Researcher: The target is a MerR family transcriptional regulator from Staphylococcus: MRIEEVSKKFDIPKSQIRYYEKIGLLYVPRDLNDYRNFDERSIIDLKMIIDLKSLDIDLSDIKYILELFHKTTNRTCNANSTEYIDKVIQKKE

The starting nanobody, numbered sequentially along its chain, is: QVQLVESGGGLVQAGGSLRLSCAASGYTSSIALIGWFRQAPGKEREGVAAMLSNDGRTLYADSVKGRFTISRDKGKNTVYLQMDSLKPEDTATYYCAAWRSRRYPGGSKQWGQGTQVTVSS

Modeller: All structures and binding outcomes here are computed predictions, not measurements.

Researcher: Binder A50 rests against target F69, and binder K109 forms a salt bridge with target D61. Is complex formation favoured or disfavoured by A50I/K109Y?

Modeller: Strongly disfavoured, in the prediction, so the starting design stays as the baseline. No reliable bound arrangement emerges. Isoleucine may crowd target F69, or the lysine's charge may be missed, but the two effects can't be separated.

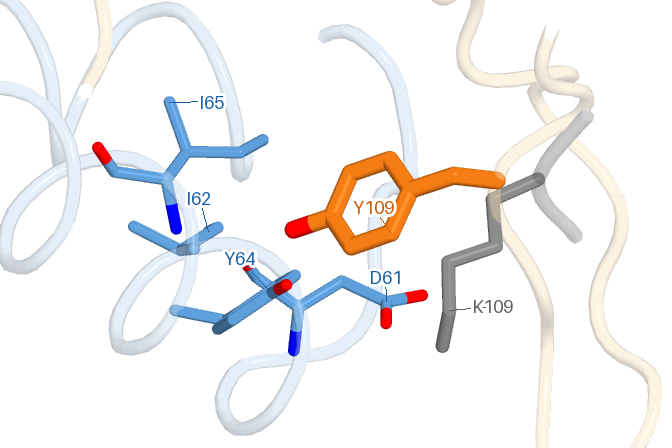
K109Y laid onto the earlier pose near target D61, I62, Y64 and I65, with the old side chain gray, the new one orange and target residues blue. Throughout, dashed lines are the polar contacts of just the one model drawn; the discussion ignores those that don't recur across predictions.

Researcher: Binder R57 pairs with target D51 but sits near the like-charged target K47, while binder S108 hydrogen-bonds to target D61. Does R57L/S108T do anything to binding at all?

Modeller: Not really; it's predicted to be neutral and isn't kept. Leucine meets target M48, and threonine preserves the hydrogen bond. The binder shifts: its E44 replaces its E46 opposite target K71, its A61 reaches target T72, and its K109 loses the salt bridge. Gains and losses may cancel.

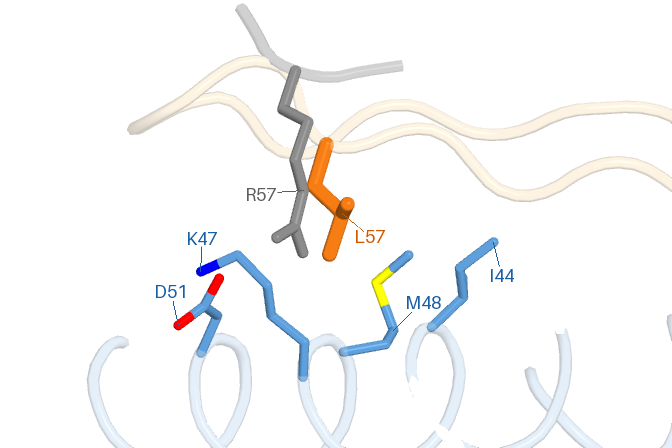
R57L beside target I44, K47, M48 and D51.

Researcher: R57A alone removes that arginine from beside target D51 and K47. Would I regret ordering it?

Modeller: Not really; predicted binding is about the same, and the baseline stands. Alanine makes no lasting contact. Losing an attraction and a repulsion together plausibly evens out.

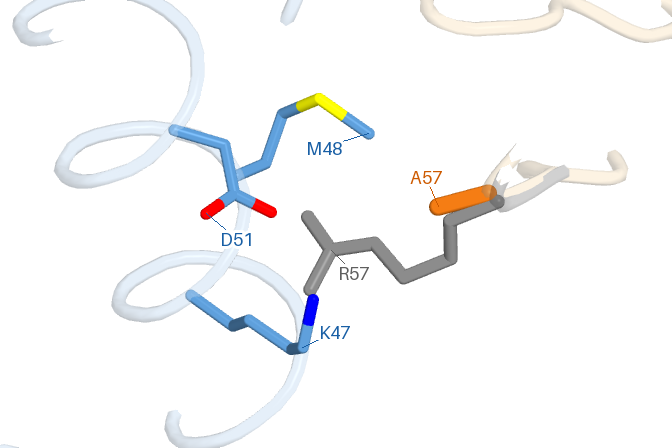
R57A with target K47, M48 and D51.

Researcher: Binder L52, in CDR2, lies against target D51, while binder G106, in CDR3, has no stable partner. Should I prioritize L52F/G106Y?

Modeller: There's no particular reason to; computed binding hardly moves, so neither substitution is kept. Phenylalanine spreads across target D51, L52 and L55, while tyrosine finds nothing to hold. Extra bulk at binder position 52 seems tolerated but unrewarded.

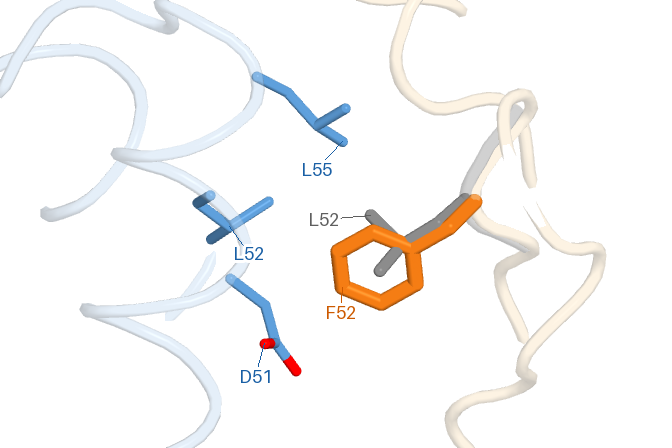
L52F near target D51, L52 and L55, with the old binder laid onto the new pose.

Researcher: In CDR2, binder N54 touches target L55, and binder L59 sits against target M48 and F69. Does the N54D/L59I design hold on more tightly?

Modeller: Yes, as modelled, and it becomes the baseline. Both new residues keep the same partners, while binder R102 moves its salt bridge from target D58 to D56. Isoleucine's branching may fit the hydrophobic patch better, though this design can't assign credit to either substitution.

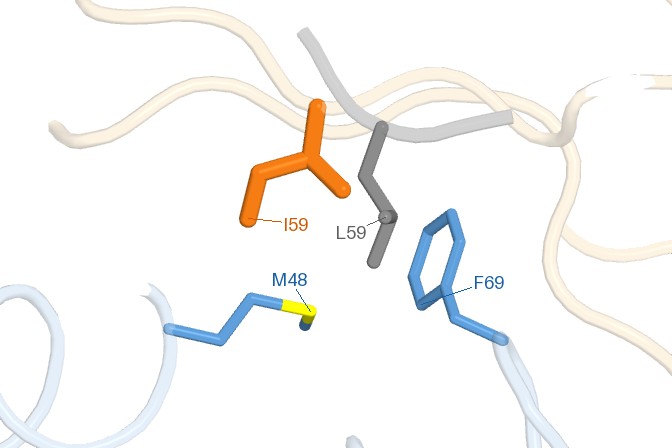
L59I against target M48 and F69.

Researcher: Binder R57 pairs with target D51, and binder K109 pairs with target D61 while leaning on target Y64. How is the thermodynamic favourability of binding affected by R57Y/K109I?

Modeller: It's predicted to go down, so the baseline stays. The pose moves, with tyrosine only grazing target D51 and isoleucine only brushing target Y64. Binder R102 also loses its salt bridge to target D56. Removing two positive charges probably suits this acidic surface poorly.

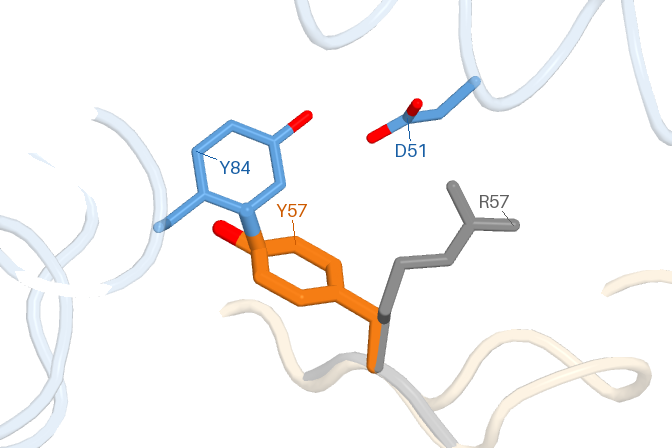
R57Y near target D51 and Y84, with the old binder laid onto the new pose.

Researcher: Binder L52 now contacts target D51 and L55. Does L52T favour or disfavour complex formation?

Modeller: Neither; predicted formation is essentially unaffected, and leucine stays. Threonine retains the contact with target L55, which suggests a smaller branched side chain is enough here.

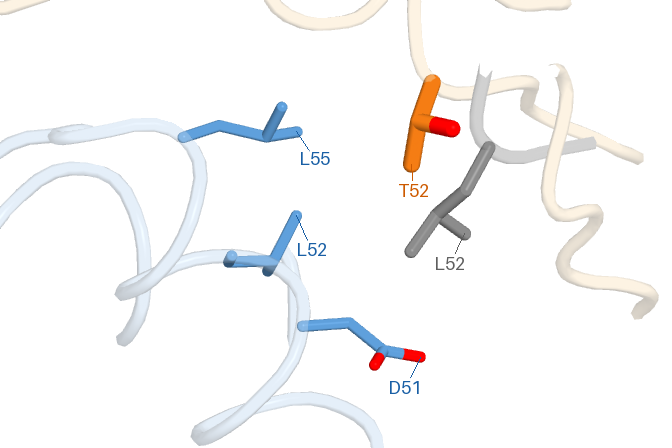
L52T beside target D51, L52 and L55.

Researcher: Binder S29, in CDR1, makes no consistent target contact. Does S29D do anything to binding?

Modeller: Not really; it's computed to be neutral and isn't carried forward. Aspartate finds no partner either, probably because it lies too far from the target.

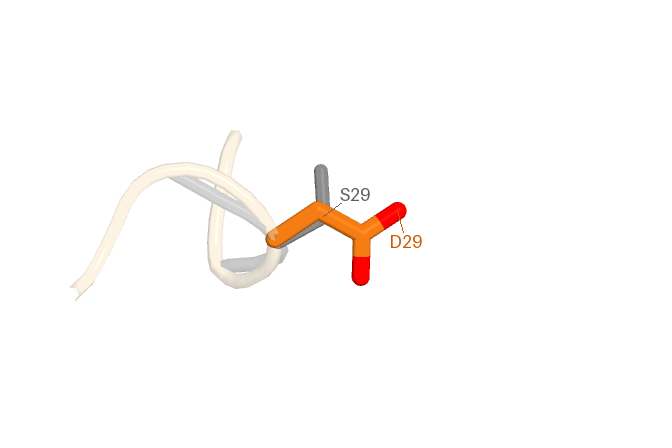
S29D with the old binder laid onto the new pose and no target residue close enough to draw.

Researcher: Binder W99, in CDR3, lies across target D61, Y64, I65 and L68. Is W99N something I'd regret ordering?

Modeller: Probably; predicted binding gets far worse, so tryptophan stays. The design has no dependable docked structure. A small polar amide presumably can't replace a broad ring covering this largely hydrophobic helix face.

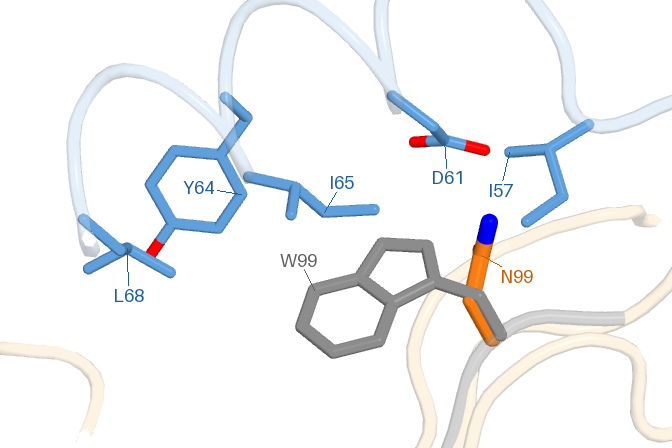
W99N laid onto the earlier pose among target I57, D61, Y64, I65 and L68.

Researcher: Binder A32, in CDR1, nestles against target L55 and I57, and binder R57 still pairs with target D51. Should I prioritize A32D/R57S?

Modeller: No; expected binding falls sharply, and the baseline holds. Aspartate stays against the same two hydrophobic residues, while serine has no lasting contact. Since removing the arginine was tolerated earlier, the cost of burying a charge at binder position 32 is the likelier cause, though it isn't isolated.

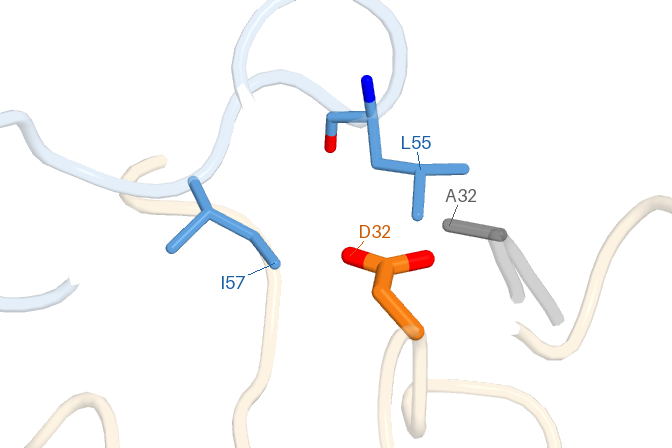
A32D against target L55 and I57.

Researcher: With binder A32 on target L55 and I57, and binder I59 on target M48 and F69, does A32E/I59T give a tighter hold?

Modeller: Seemingly not; the modelled grip loosens, and both are dropped. Each position keeps its partners, and binder S101 gains hydrogen bonds to target D56. Both substitutions put polar groups against hydrophobic surface, so either could be responsible.

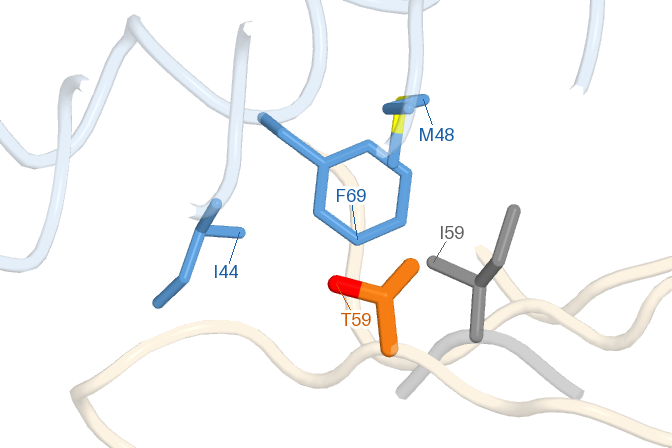
I59T near target I44, M48 and F69.

Researcher: Binder S108 hydrogen-bonds to target D61. How does S108T alone affect the favourability of binding?

Modeller: It's about unchanged in the prediction, so serine remains. Threonine makes the same bond, and its extra methyl appears to add nothing.

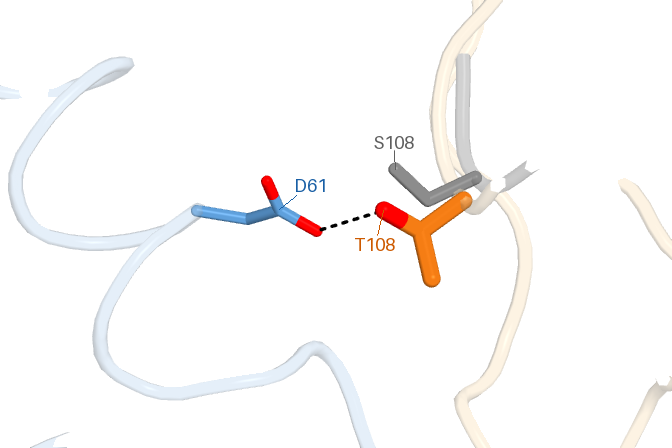
S108T beside target D61.

Researcher: Binder L52 touches target D51 and L55, and binder R57 has its salt bridge to target D51. Is complex formation favoured or disfavoured by L52T/R57A together?

Modeller: Favoured, by prediction, and this is the new baseline. Threonine contacts target D51, L52 and L55, and alanine now meets target K47 and M48. Binder L33 also reaches target M48, and binder E44 pairs with target K71, although binder D54 ends up near the like-charged target D51. Each substitution was neutral alone, R57A on an earlier baseline, so shrinking both may let CDR2 settle closer.

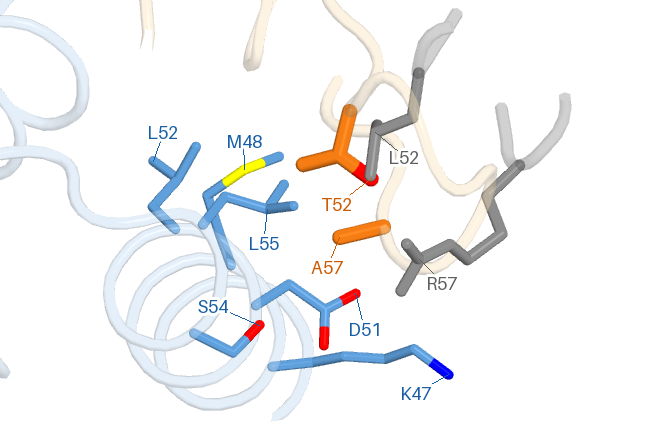
L52T/R57A among target K47, M48, D51, L52, S54 and L55.

Researcher: Binder S108 has now lost its hydrogen bond and only skims target D61. Does S108G do anything to binding?

Modeller: Yes, it strengthens predicted binding and joins the baseline. Glycine also hardly reaches target D61, but binder S101 gains hydrogen bonds to the side chain and backbone of target D56, replacing other CDR3 bonds to the target backbone. Glycine's flexibility may let the loop rearrange in a way serine and threonine don't.

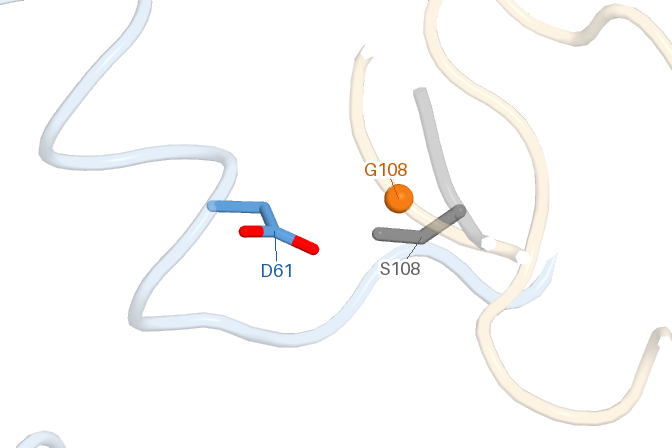
S108G near target D61.

Researcher: Binder T52 hydrogen-bonds to target D51 and presses against target D51 and L52. Would I regret ordering T52A?

Modeller: Probably; computed binding gets much worse, so threonine stays. Alanine touches only target L55, and binder A57 loses target K47 and M48. Leucine and phenylalanine served earlier without a hydroxyl, so the likely problem is that alanine offers neither their bulk nor threonine's hydrogen bond.

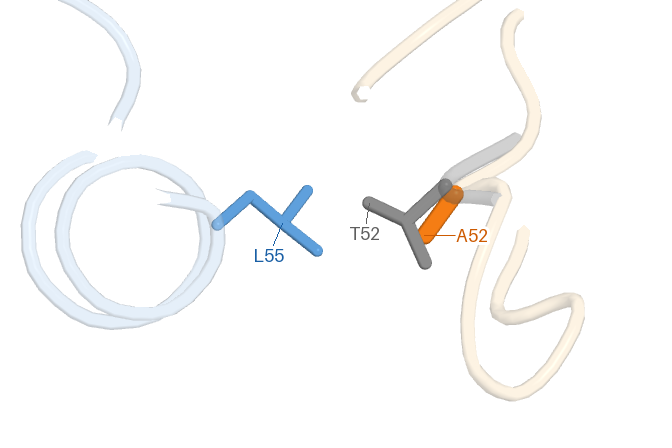
T52A near target L55, with the old binder laid onto the new pose.

Researcher: Binder R103, in CDR3, lies against target D56 and forms a salt bridge with it. Should I prioritize R103N?

Modeller: No particular reason; predicted binding is similar, and arginine is retained. Asparagine hydrogen-bonds to the same aspartate, which may make up for the lost charge pair.

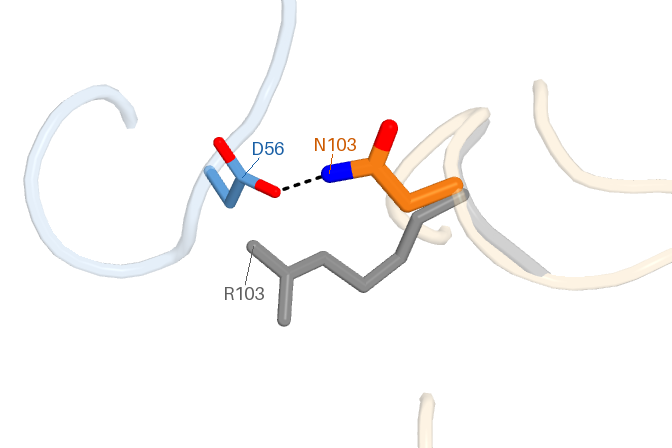
R103N beside target D56.

Researcher: Binder D54 sits close to target D51, both negatively charged. Does the D54N design hold on more tightly?

Modeller: Seemingly yes; its modelled grip tightens, making it the baseline. The restored asparagine contacts target D51 and L55 and hydrogen-bonds to target S54. Binder D55 gains a salt bridge with target K47, though it also approaches target D51. Relief of repulsion at binder position 54 probably helps, along with the new bond. Aspartate arrived in an improved design, so the preference may depend on how CDR2 now sits.

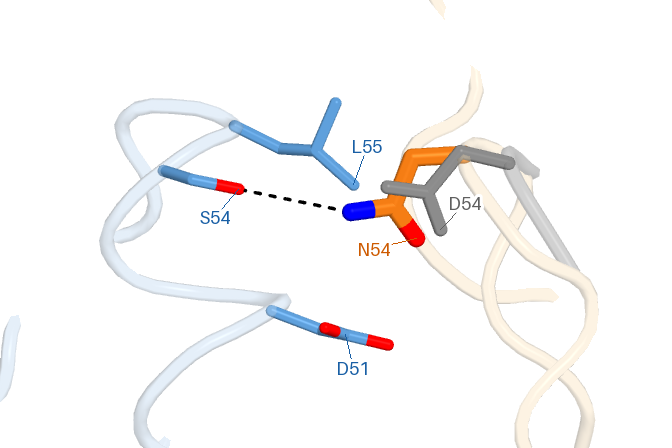
D54N with target D51, S54 and L55.

Researcher: Binder R102 forms salt bridges with target D58 and D61. How is the thermodynamic favourability of binding affected by R102Y?

Modeller: It drops steeply in the prediction, so arginine stays. Tyrosine touches both aspartates, hydrogen-bonds to target D61 and makes a backbone bond with target D56, but a neutral ring apparently can't replace a positive charge between two acids. The binder's CDR2 also loses its hydrogen bond to target S54 and its salt bridge to target K47.

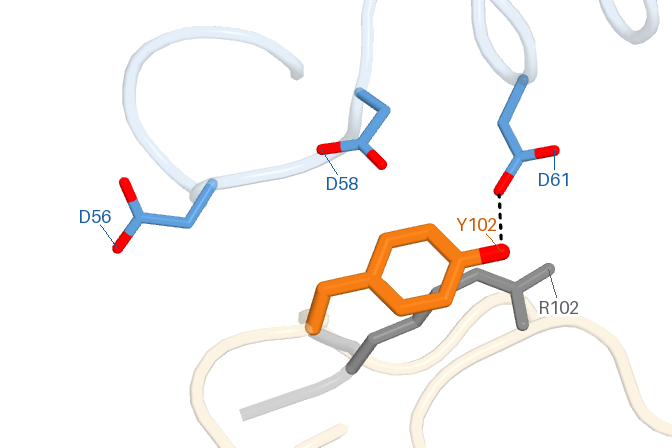
R102Y among target D56, D58 and D61.

Researcher: Which design is best overall?

Modeller: The one carrying L52T/R57A/L59I/S108G, predicted to bind far better than the start, with a confidently modelled interface: QVQLVESGGGLVQAGGSLRLSCAASGYTSSIALIGWFRQAPGKEREGVAAMTSNDGATIYADSVKGRFTISRDKGKNTVYLQMDSLKPEDTATYYCAAWRSRRYPGGGKQWGQGTQVTVSS

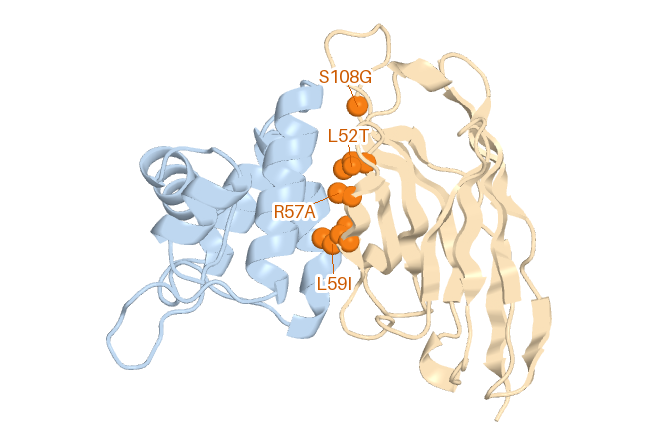
The whole final complex, with the target pale blue, the binder pale orange and side chains that differ from the start as orange spheres.

Researcher: What does this target want from a binder?

Modeller: The predictions favour a hydrophobic centre with matched charges around it. Binder W99 covers target Y64 and I65, binder F37, A50 and I59 surround target F69, and binder A32 and L33 meet target L52, L55, I57 and I65. That suggests a large aromatic at binder position 99, a small nonpolar residue at 32 and a branched hydrophobic one at 59.

In the binder's CDR2, they favour threonine at 52 together with alanine at 57 and, in that setting, neutral asparagine at 54. In its CDR3, they favour glycine at 108 and a positive charge at 102 facing target D58 and D61, while binder position 103 accepts a neutral hydrogen-bonding residue.

They argue against shrinking binder W99, cutting binder T52 to alanine or trading binder R102 for tyrosine. Acids at binder position 32, threonine at 59, extra bulk at 50 and uncharged replacements at 109 also look best avoided, though that evidence comes only from paired substitutions.